A Nanobody Interface with Listeria booriae ArsD

The target was an arsenic metallochaperone of the ArsD family from Listeria booriae, possibly a single domain of it. Its site combined a helical surface, bearing acidic and hydrophobic side chains, with a neighbouring strand.

Target sequence: MIKLTFFLDSRDSLKQSDEVELELFNSIFDKEFQESYLFVKEEQIVLDAFYLEDSLEPFLKNDEVIRLLKKDGSKALPITLQGEEIISTKKLPSVDDFSKIFDMGISVQYSDEG

Starting nanobody sequence: EVQLVESGGGLVQPGGSLRLSCAASGFTFSEAMLSWVRQAPGKGLEWVATIHDVGSDIDYVDSVQGRFTISRDNAKKSLYLQMNSLRAEDTAVYYCARDFPYRRSGIKFFGKRGQGTLVTVSS

Every structure and outcome here was computed, and none was measured in a laboratory. Residues were numbered sequentially along each chain, without an antibody numbering scheme. The nanobody initially met the target mainly through its third complementarity-determining loop, CDR3. Each mutant was made from the working design, the best so far, and replaced it only if predicted to be better.

As a result of S105E and F110N, predicted affinity fell sharply. Binder Ser105 had only grazed target Glu23, while binder Phe110 had rested on target Gly105 and formed a backbone hydrogen bond with it. The mutant could not be placed reliably on the target, so charge repulsion and loss of the ring both remained possible causes.

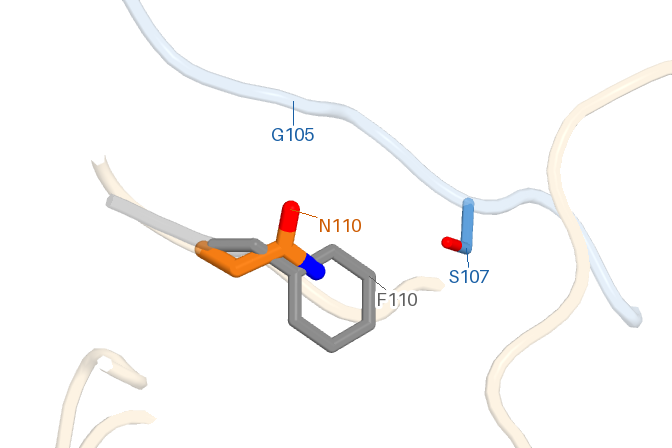
F110N is shown beside target Gly105 and Ser107, with the old side chain in gray, the new one in orange and target residues in blue. Here and below, any dashes link polar atoms that lie close in one sampled model; the discussion ignores those that don't recur across predictions.

For Y102F, the prediction was essentially no change in binding. Both rings lay against target Ser27, Asp30, Glu32 and Phe33, but only tyrosine hydrogen-bonded to Asp30. Its hydroxyl therefore seemed to add little.

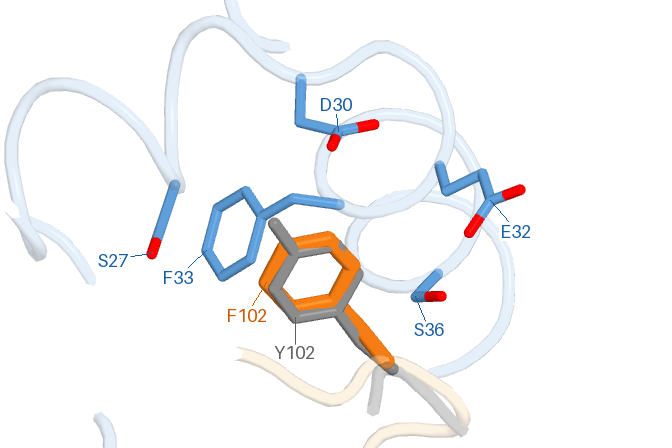
Y102F is shown with target Ser27, Asp30, Glu32 and Phe33.

The next substitution was G106Y, and its predicted consequence was better binding. Glycine had scarcely reached the target, whereas tyrosine packed against target Glu23, Val108 and Tyr110 and made a backbone hydrogen bond with Gln109. Binder Arg104 also gained a salt bridge to target Glu32, and binder Ser105 a hydrogen bond to target Glu23. The ring probably helped by spanning helix and strand, and it entered the working design.

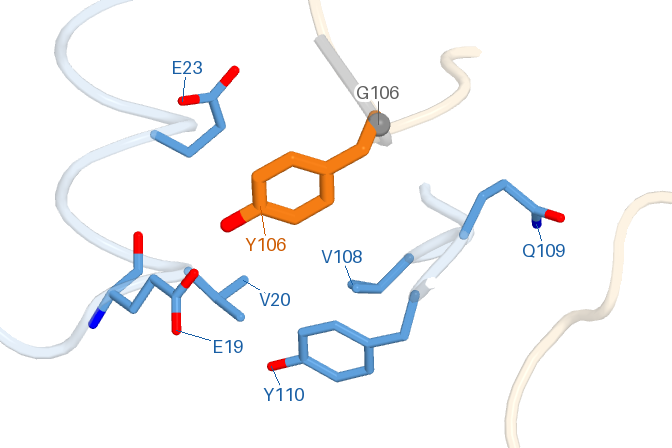
G106Y is shown with target Glu23, Val108, Gln109 and Tyr110.

Once Y106Q was introduced, the nanobody was predicted to bind more loosely. Glutamine kept only the contact with target Tyr110, and binder Lys108 lost its packing against target Gln109. A flexible polar chain apparently replaced the broad ring poorly.

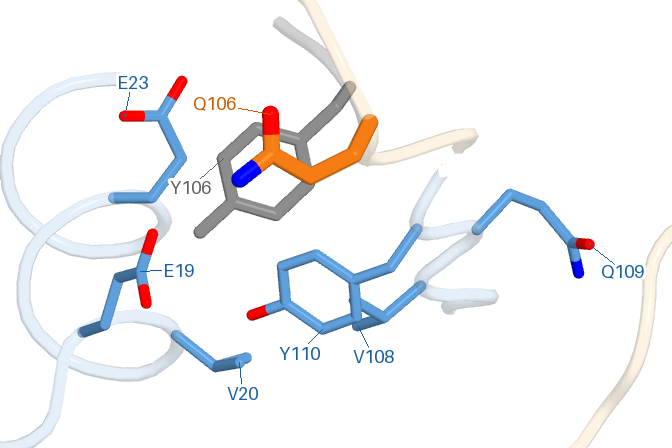
Y106Q is shown with target Glu23, Val108, Gln109 and Tyr110.

The binder was changed by F110T, and a large predicted impairment followed. The backbone hydrogen bond to target Gly105 survived, but the packing against that residue disappeared. Glycine leaves a strand's surface exposed, and threonine was probably a poor shape to cover it.

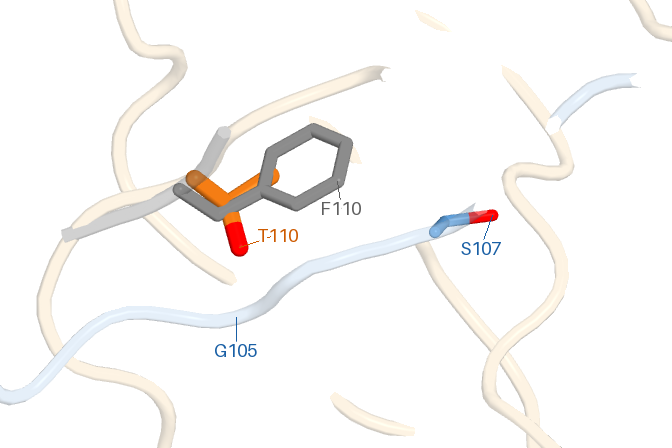
F110T is shown with target Gly105 and Ser107.

As a result of R98L, computed affinity decreased. Arginine had reached target Val40, whereas leucine found no lasting contact, and new packing by binder Phe100 and Pro101 did not compensate. Reach seemed to matter more here than hydrophobicity.

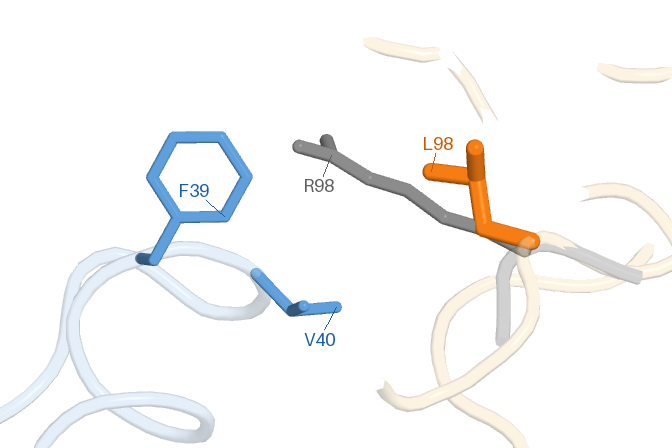
R98L is shown with target Phe39 and Val40.

For F109L, the direction of predicted binding was downward. Phenylalanine had touched target Leu24, Ser27, Phe33, Met104 and Ile106, and leucine lost the first two. The smaller side chain probably underfilled this largely hydrophobic pocket.

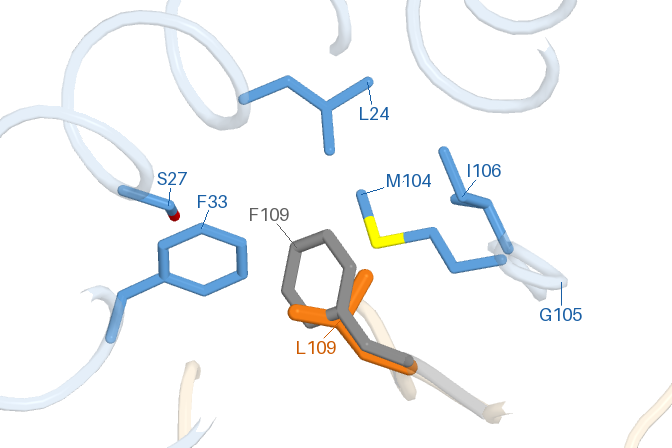
F109L is shown with target Leu24, Ser27, Phe33, Met104 and Ile106.

Next came F100L with Y106G, and predicted binding held about level. Binder Leu100 exchanged a contact with target Lys41 for one with Phe33, while binder Gly106 kept its backbone hydrogen bond but lost the ring's packing. Binder Arg104 shifted from target Asp30 and Glu32 to Glu23. Since tyrosine had earlier outperformed glycine, the leucine may have offset its removal. Neither substitution was retained from this mutant.

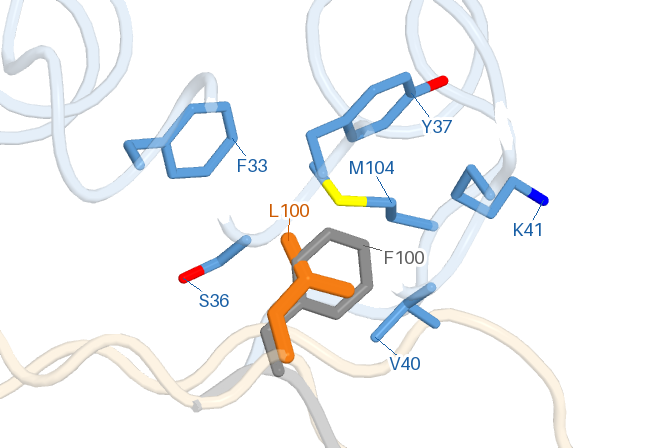
F100L is shown with target Phe33, Tyr37, Val40 and Lys41.

Once R98G and R104Y were introduced, modelled binding became much looser. Binder Gly98 no longer reached target Val40, and binder Tyr104 traded salt bridges with target Asp30 and Glu32 for packing against Glu23, Asn26 and Ser27. Removing two positive charges plausibly suited this acidic target poorly, although the two effects could not be separated.

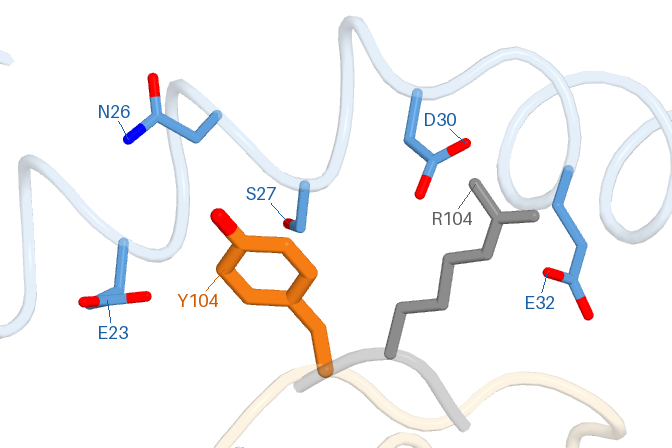
R104Y is shown with target Glu23, Asn26, Ser27, Asp30 and Glu32.

The binder was changed by A32Y and F100L, and a predicted enhancement followed. In the binder's CDR1 loop, Tyr32 reached target Phe39, where alanine had made no stable contact. Binder Leu100 gained target Phe33 and kept Ser36 and Tyr37, while giving up Val40, Lys41 and Met104. Binder Arg98 also acquired a hydrogen bond to the backbone of target Val40. Either substitution could have contributed, and both joined the working design.

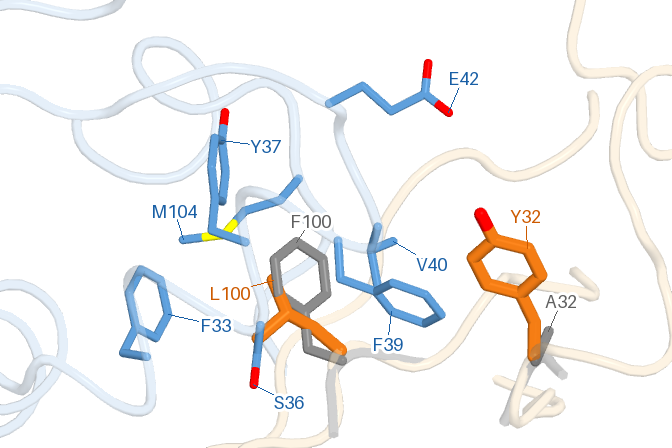
A32Y and F100L are shown with target Phe33, Ser36, Tyr37, Phe39 and Val40.

As a result of Y32V, predicted affinity declined. Valine fell short of target Phe39, and the hydrogen bond from binder Arg98 to target Val40 vanished. This suggested that the tyrosine both supplied aromatic packing and helped position the arginine.

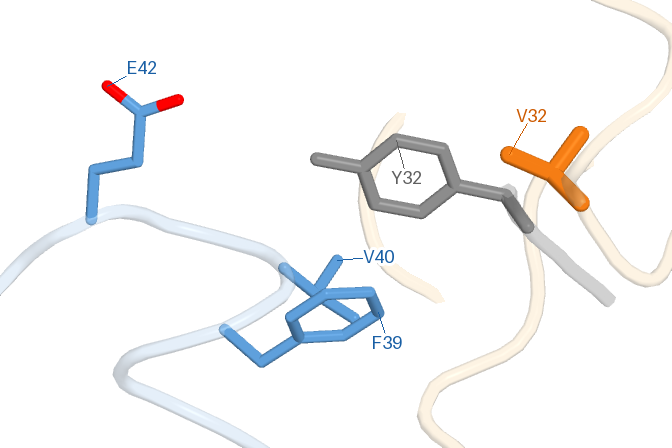
Y32V is shown with target Phe39, Val40 and Glu42.

With R104S, computed binding moved downward. Serine hydrogen-bonded to target Glu23, but the salt bridges to Asp30 and Glu32 were gone, and binder Ser105 lost its own hold on target Glu23. New contacts from binder Leu100 and Tyr106 did not make up the difference. The acidic pair appeared to favor a long, positively charged partner.

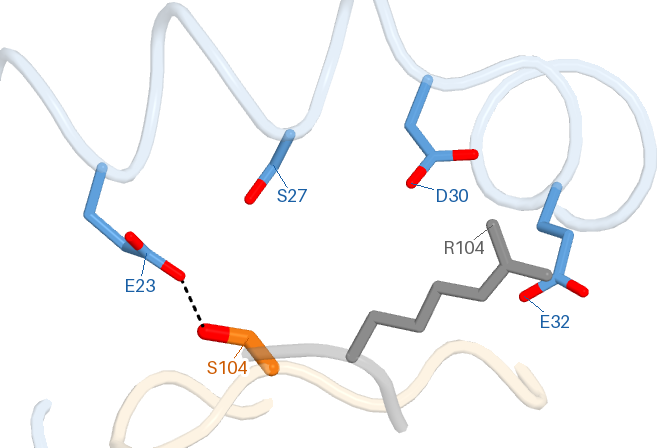
R104S is shown with target Glu23, Asp30 and Glu32.

The next substitution was F110I, and its predicted consequence was far worse binding. Isoleucine preserved both the hydrogen bond and the packing at target Gly105, although binder Leu45, in the framework, lost contact with target Ile106. The contacts did not explain so large a drop. Both isoleucine and threonine branch close to the backbone and lack a flat ring, so shape may have been decisive.

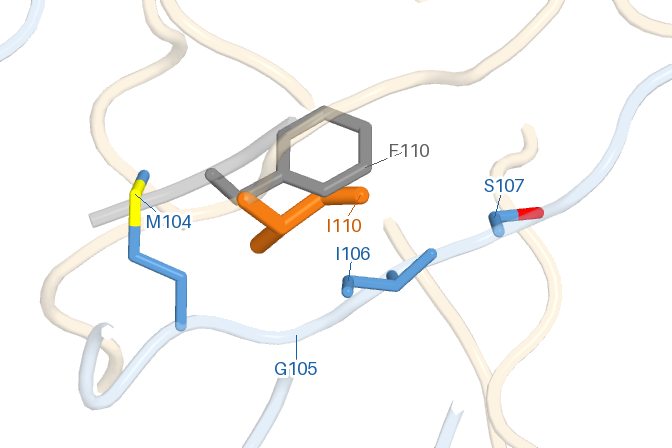
F110I is shown with target Met104, Gly105, Ile106 and Ser107.

Once Y102W and Y106A were introduced, the nanobody was expected to bind far more loosely. Tryptophan kept the same four neighbours but lost the hydrogen bond to target Asp30. Alanine contacted target Gln109 and Tyr110 but no longer reached Glu23 or Val108. Because Y102F had lost the same bond harmlessly, the bulk of tryptophan or the missing ring at binder position 106 seemed likelier causes.

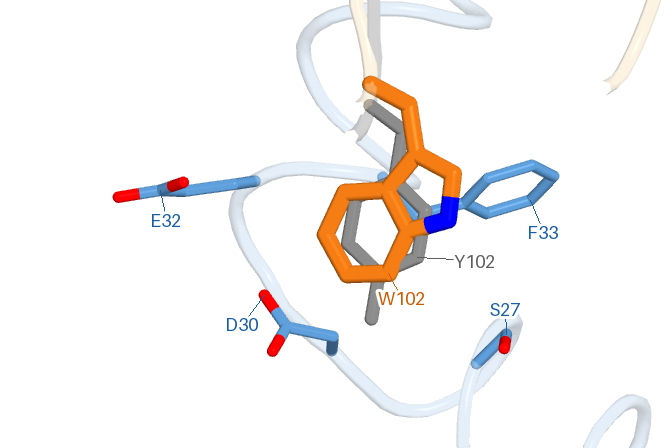
Y102W is shown with target Ser27, Asp30, Glu32 and Phe33.

The binder was changed by Y106Q and I107M, with no net effect on predicted binding. Glutamine lost the packing against target Glu23 and Val108, though it formed a hydrogen bond with the former. Methionine kept isoleucine's contacts with target Glu23 and Leu24 and added Val20 and Val108. Its longer chain may have repaid the cost seen earlier for Y106Q alone, but the working design stayed unchanged.

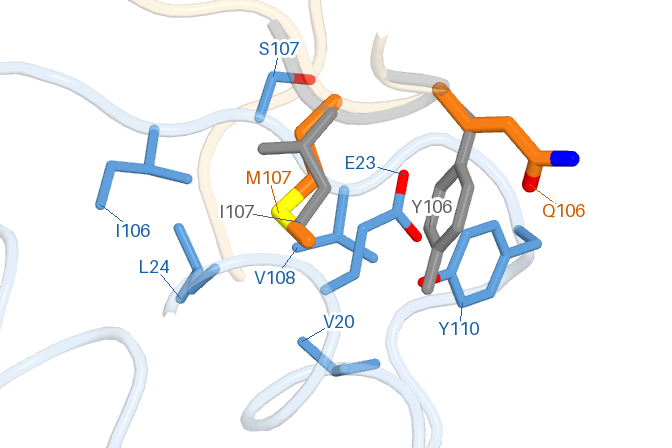
Y106Q and I107M are shown with target Val20, Glu23, Leu24, Val108 and Tyr110.

As a result of P101W, predicted affinity increased. Proline had packed against and hydrogen-bonded to target Ser36, yet tryptophan made no persistent target contact. Instead, binder Leu100 gained a backbone hydrogen bond to target Ser36 and packing against Val40. Removing proline's constraint may have let the loop settle better, though the contacts revealed no role for the new ring. The substitution entered the working design.

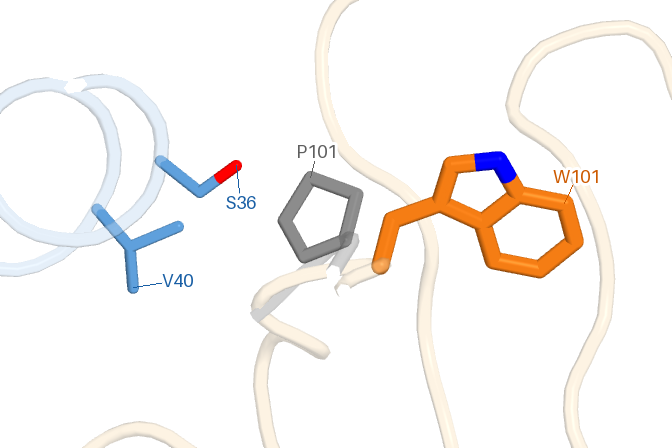
P101W is shown with target Ser36 and Val40.

For G111S, the prediction pointed to weaker binding. Both residues merely brushed target Val40 and Lys41, and serine lost a faint contact with Gly105, so the contacts explained little. Glycine may have allowed a backbone shape that serine disfavored.

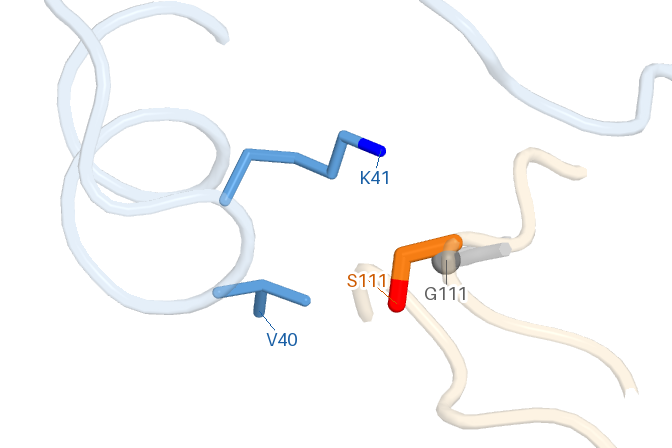
G111S is shown with target Val40 and Lys41.

Next came Y32A with R104T, and predicted binding worsened. Alanine lost the tyrosine's contacts with target Phe39 and Val40, and binder Arg98 again lost its hydrogen bond. Threonine contacted target Glu23 in place of the two salt bridges. Binder Trp101 gained packing against target Glu32, Glu35 and Ser36 without rescuing the mutant. The outcome agreed with the earlier single substitutions at both positions.

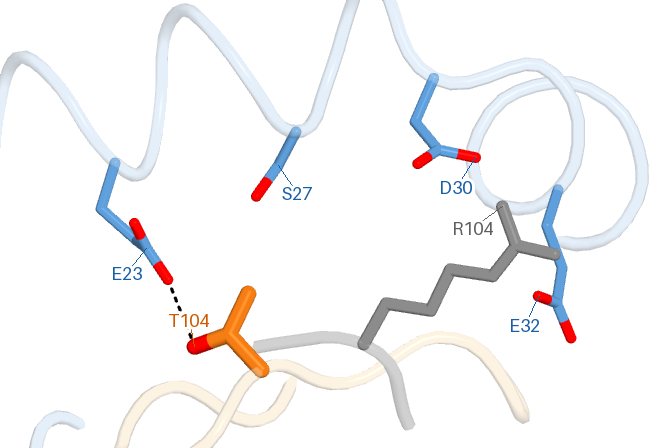
R104T is shown with target Glu23, Asp30 and Glu32.

Once Y102N and Y106F were introduced, modelled binding became looser. Asparagine replaced the ring's broad packing with a hydrogen bond to target Ser27, and binder Leu100 lost target Phe33 and Ser36. Phenylalanine kept the backbone bond to target Gln109 but shifted its packing from Val108 and Gln109 toward Glu19 and Val20. Loss of the ring at binder position 102 was a plausible cause, though it was not isolated.

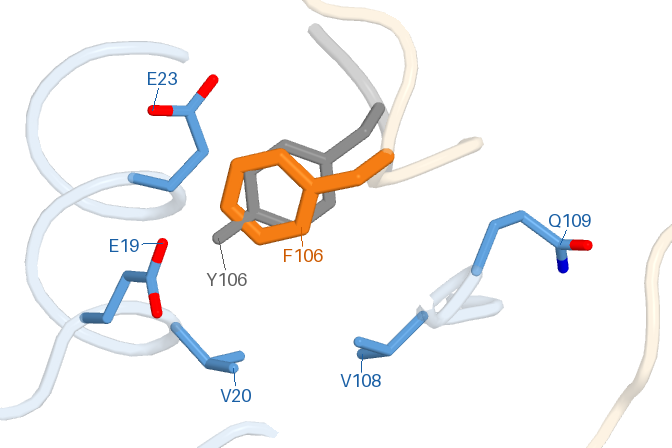
Y106F is shown with target Glu19, Val20, Glu23, Val108 and Gln109.

The best design overall carried A32Y, F100L, P101W and G106Y. It was predicted to bind far better than the starting nanobody, and its interface was modelled with confidence.

Final sequence: EVQLVESGGGLVQPGGSLRLSCAASGFTFSEYMLSWVRQAPGKGLEWVATIHDVGSDIDYVDSVQGRFTISRDNAKKSLYLQMNSLRAEDTAVYYCARDLWYRRSYIKFFGKRGQGTLVTVSS

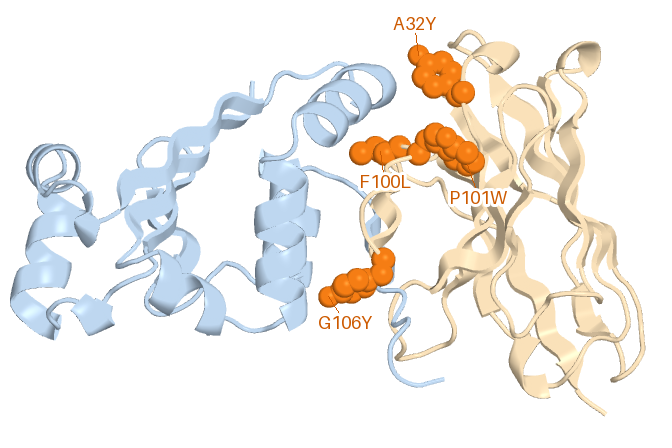
The final complex is shown with the target in pale blue, the binder in pale orange and the side chains that differ from the start as orange spheres.

Taken together, the predictions favored a binder that paired with the target's strand while covering the adjacent helices. Binder Leu45, Trp47, Tyr106, Lys108 and Phe110 made backbone hydrogen bonds along target Gly105 to Gln109, but side chains mattered as well. The preferred binder residues were phenylalanine at 110 over the target's glycine, phenylalanine at 109 in the hydrophobic pocket, and tyrosine at 106 between helix and strand.

Along the helices, the predictions favored binder Tyr32 and Arg98 at target Phe39 and Val40, and binder Arg104 at target Asp30 and Glu32. Leucine suited binder position 100, tyrosine or phenylalanine suited 102, and the loop did better with tryptophan than proline at 101 and with glycine than serine at 111. The changes to avoid were replacing binder Phe110 above all, removing either of those arginines, and trading the rings at binder positions 32, 106 or 109 for smaller side chains.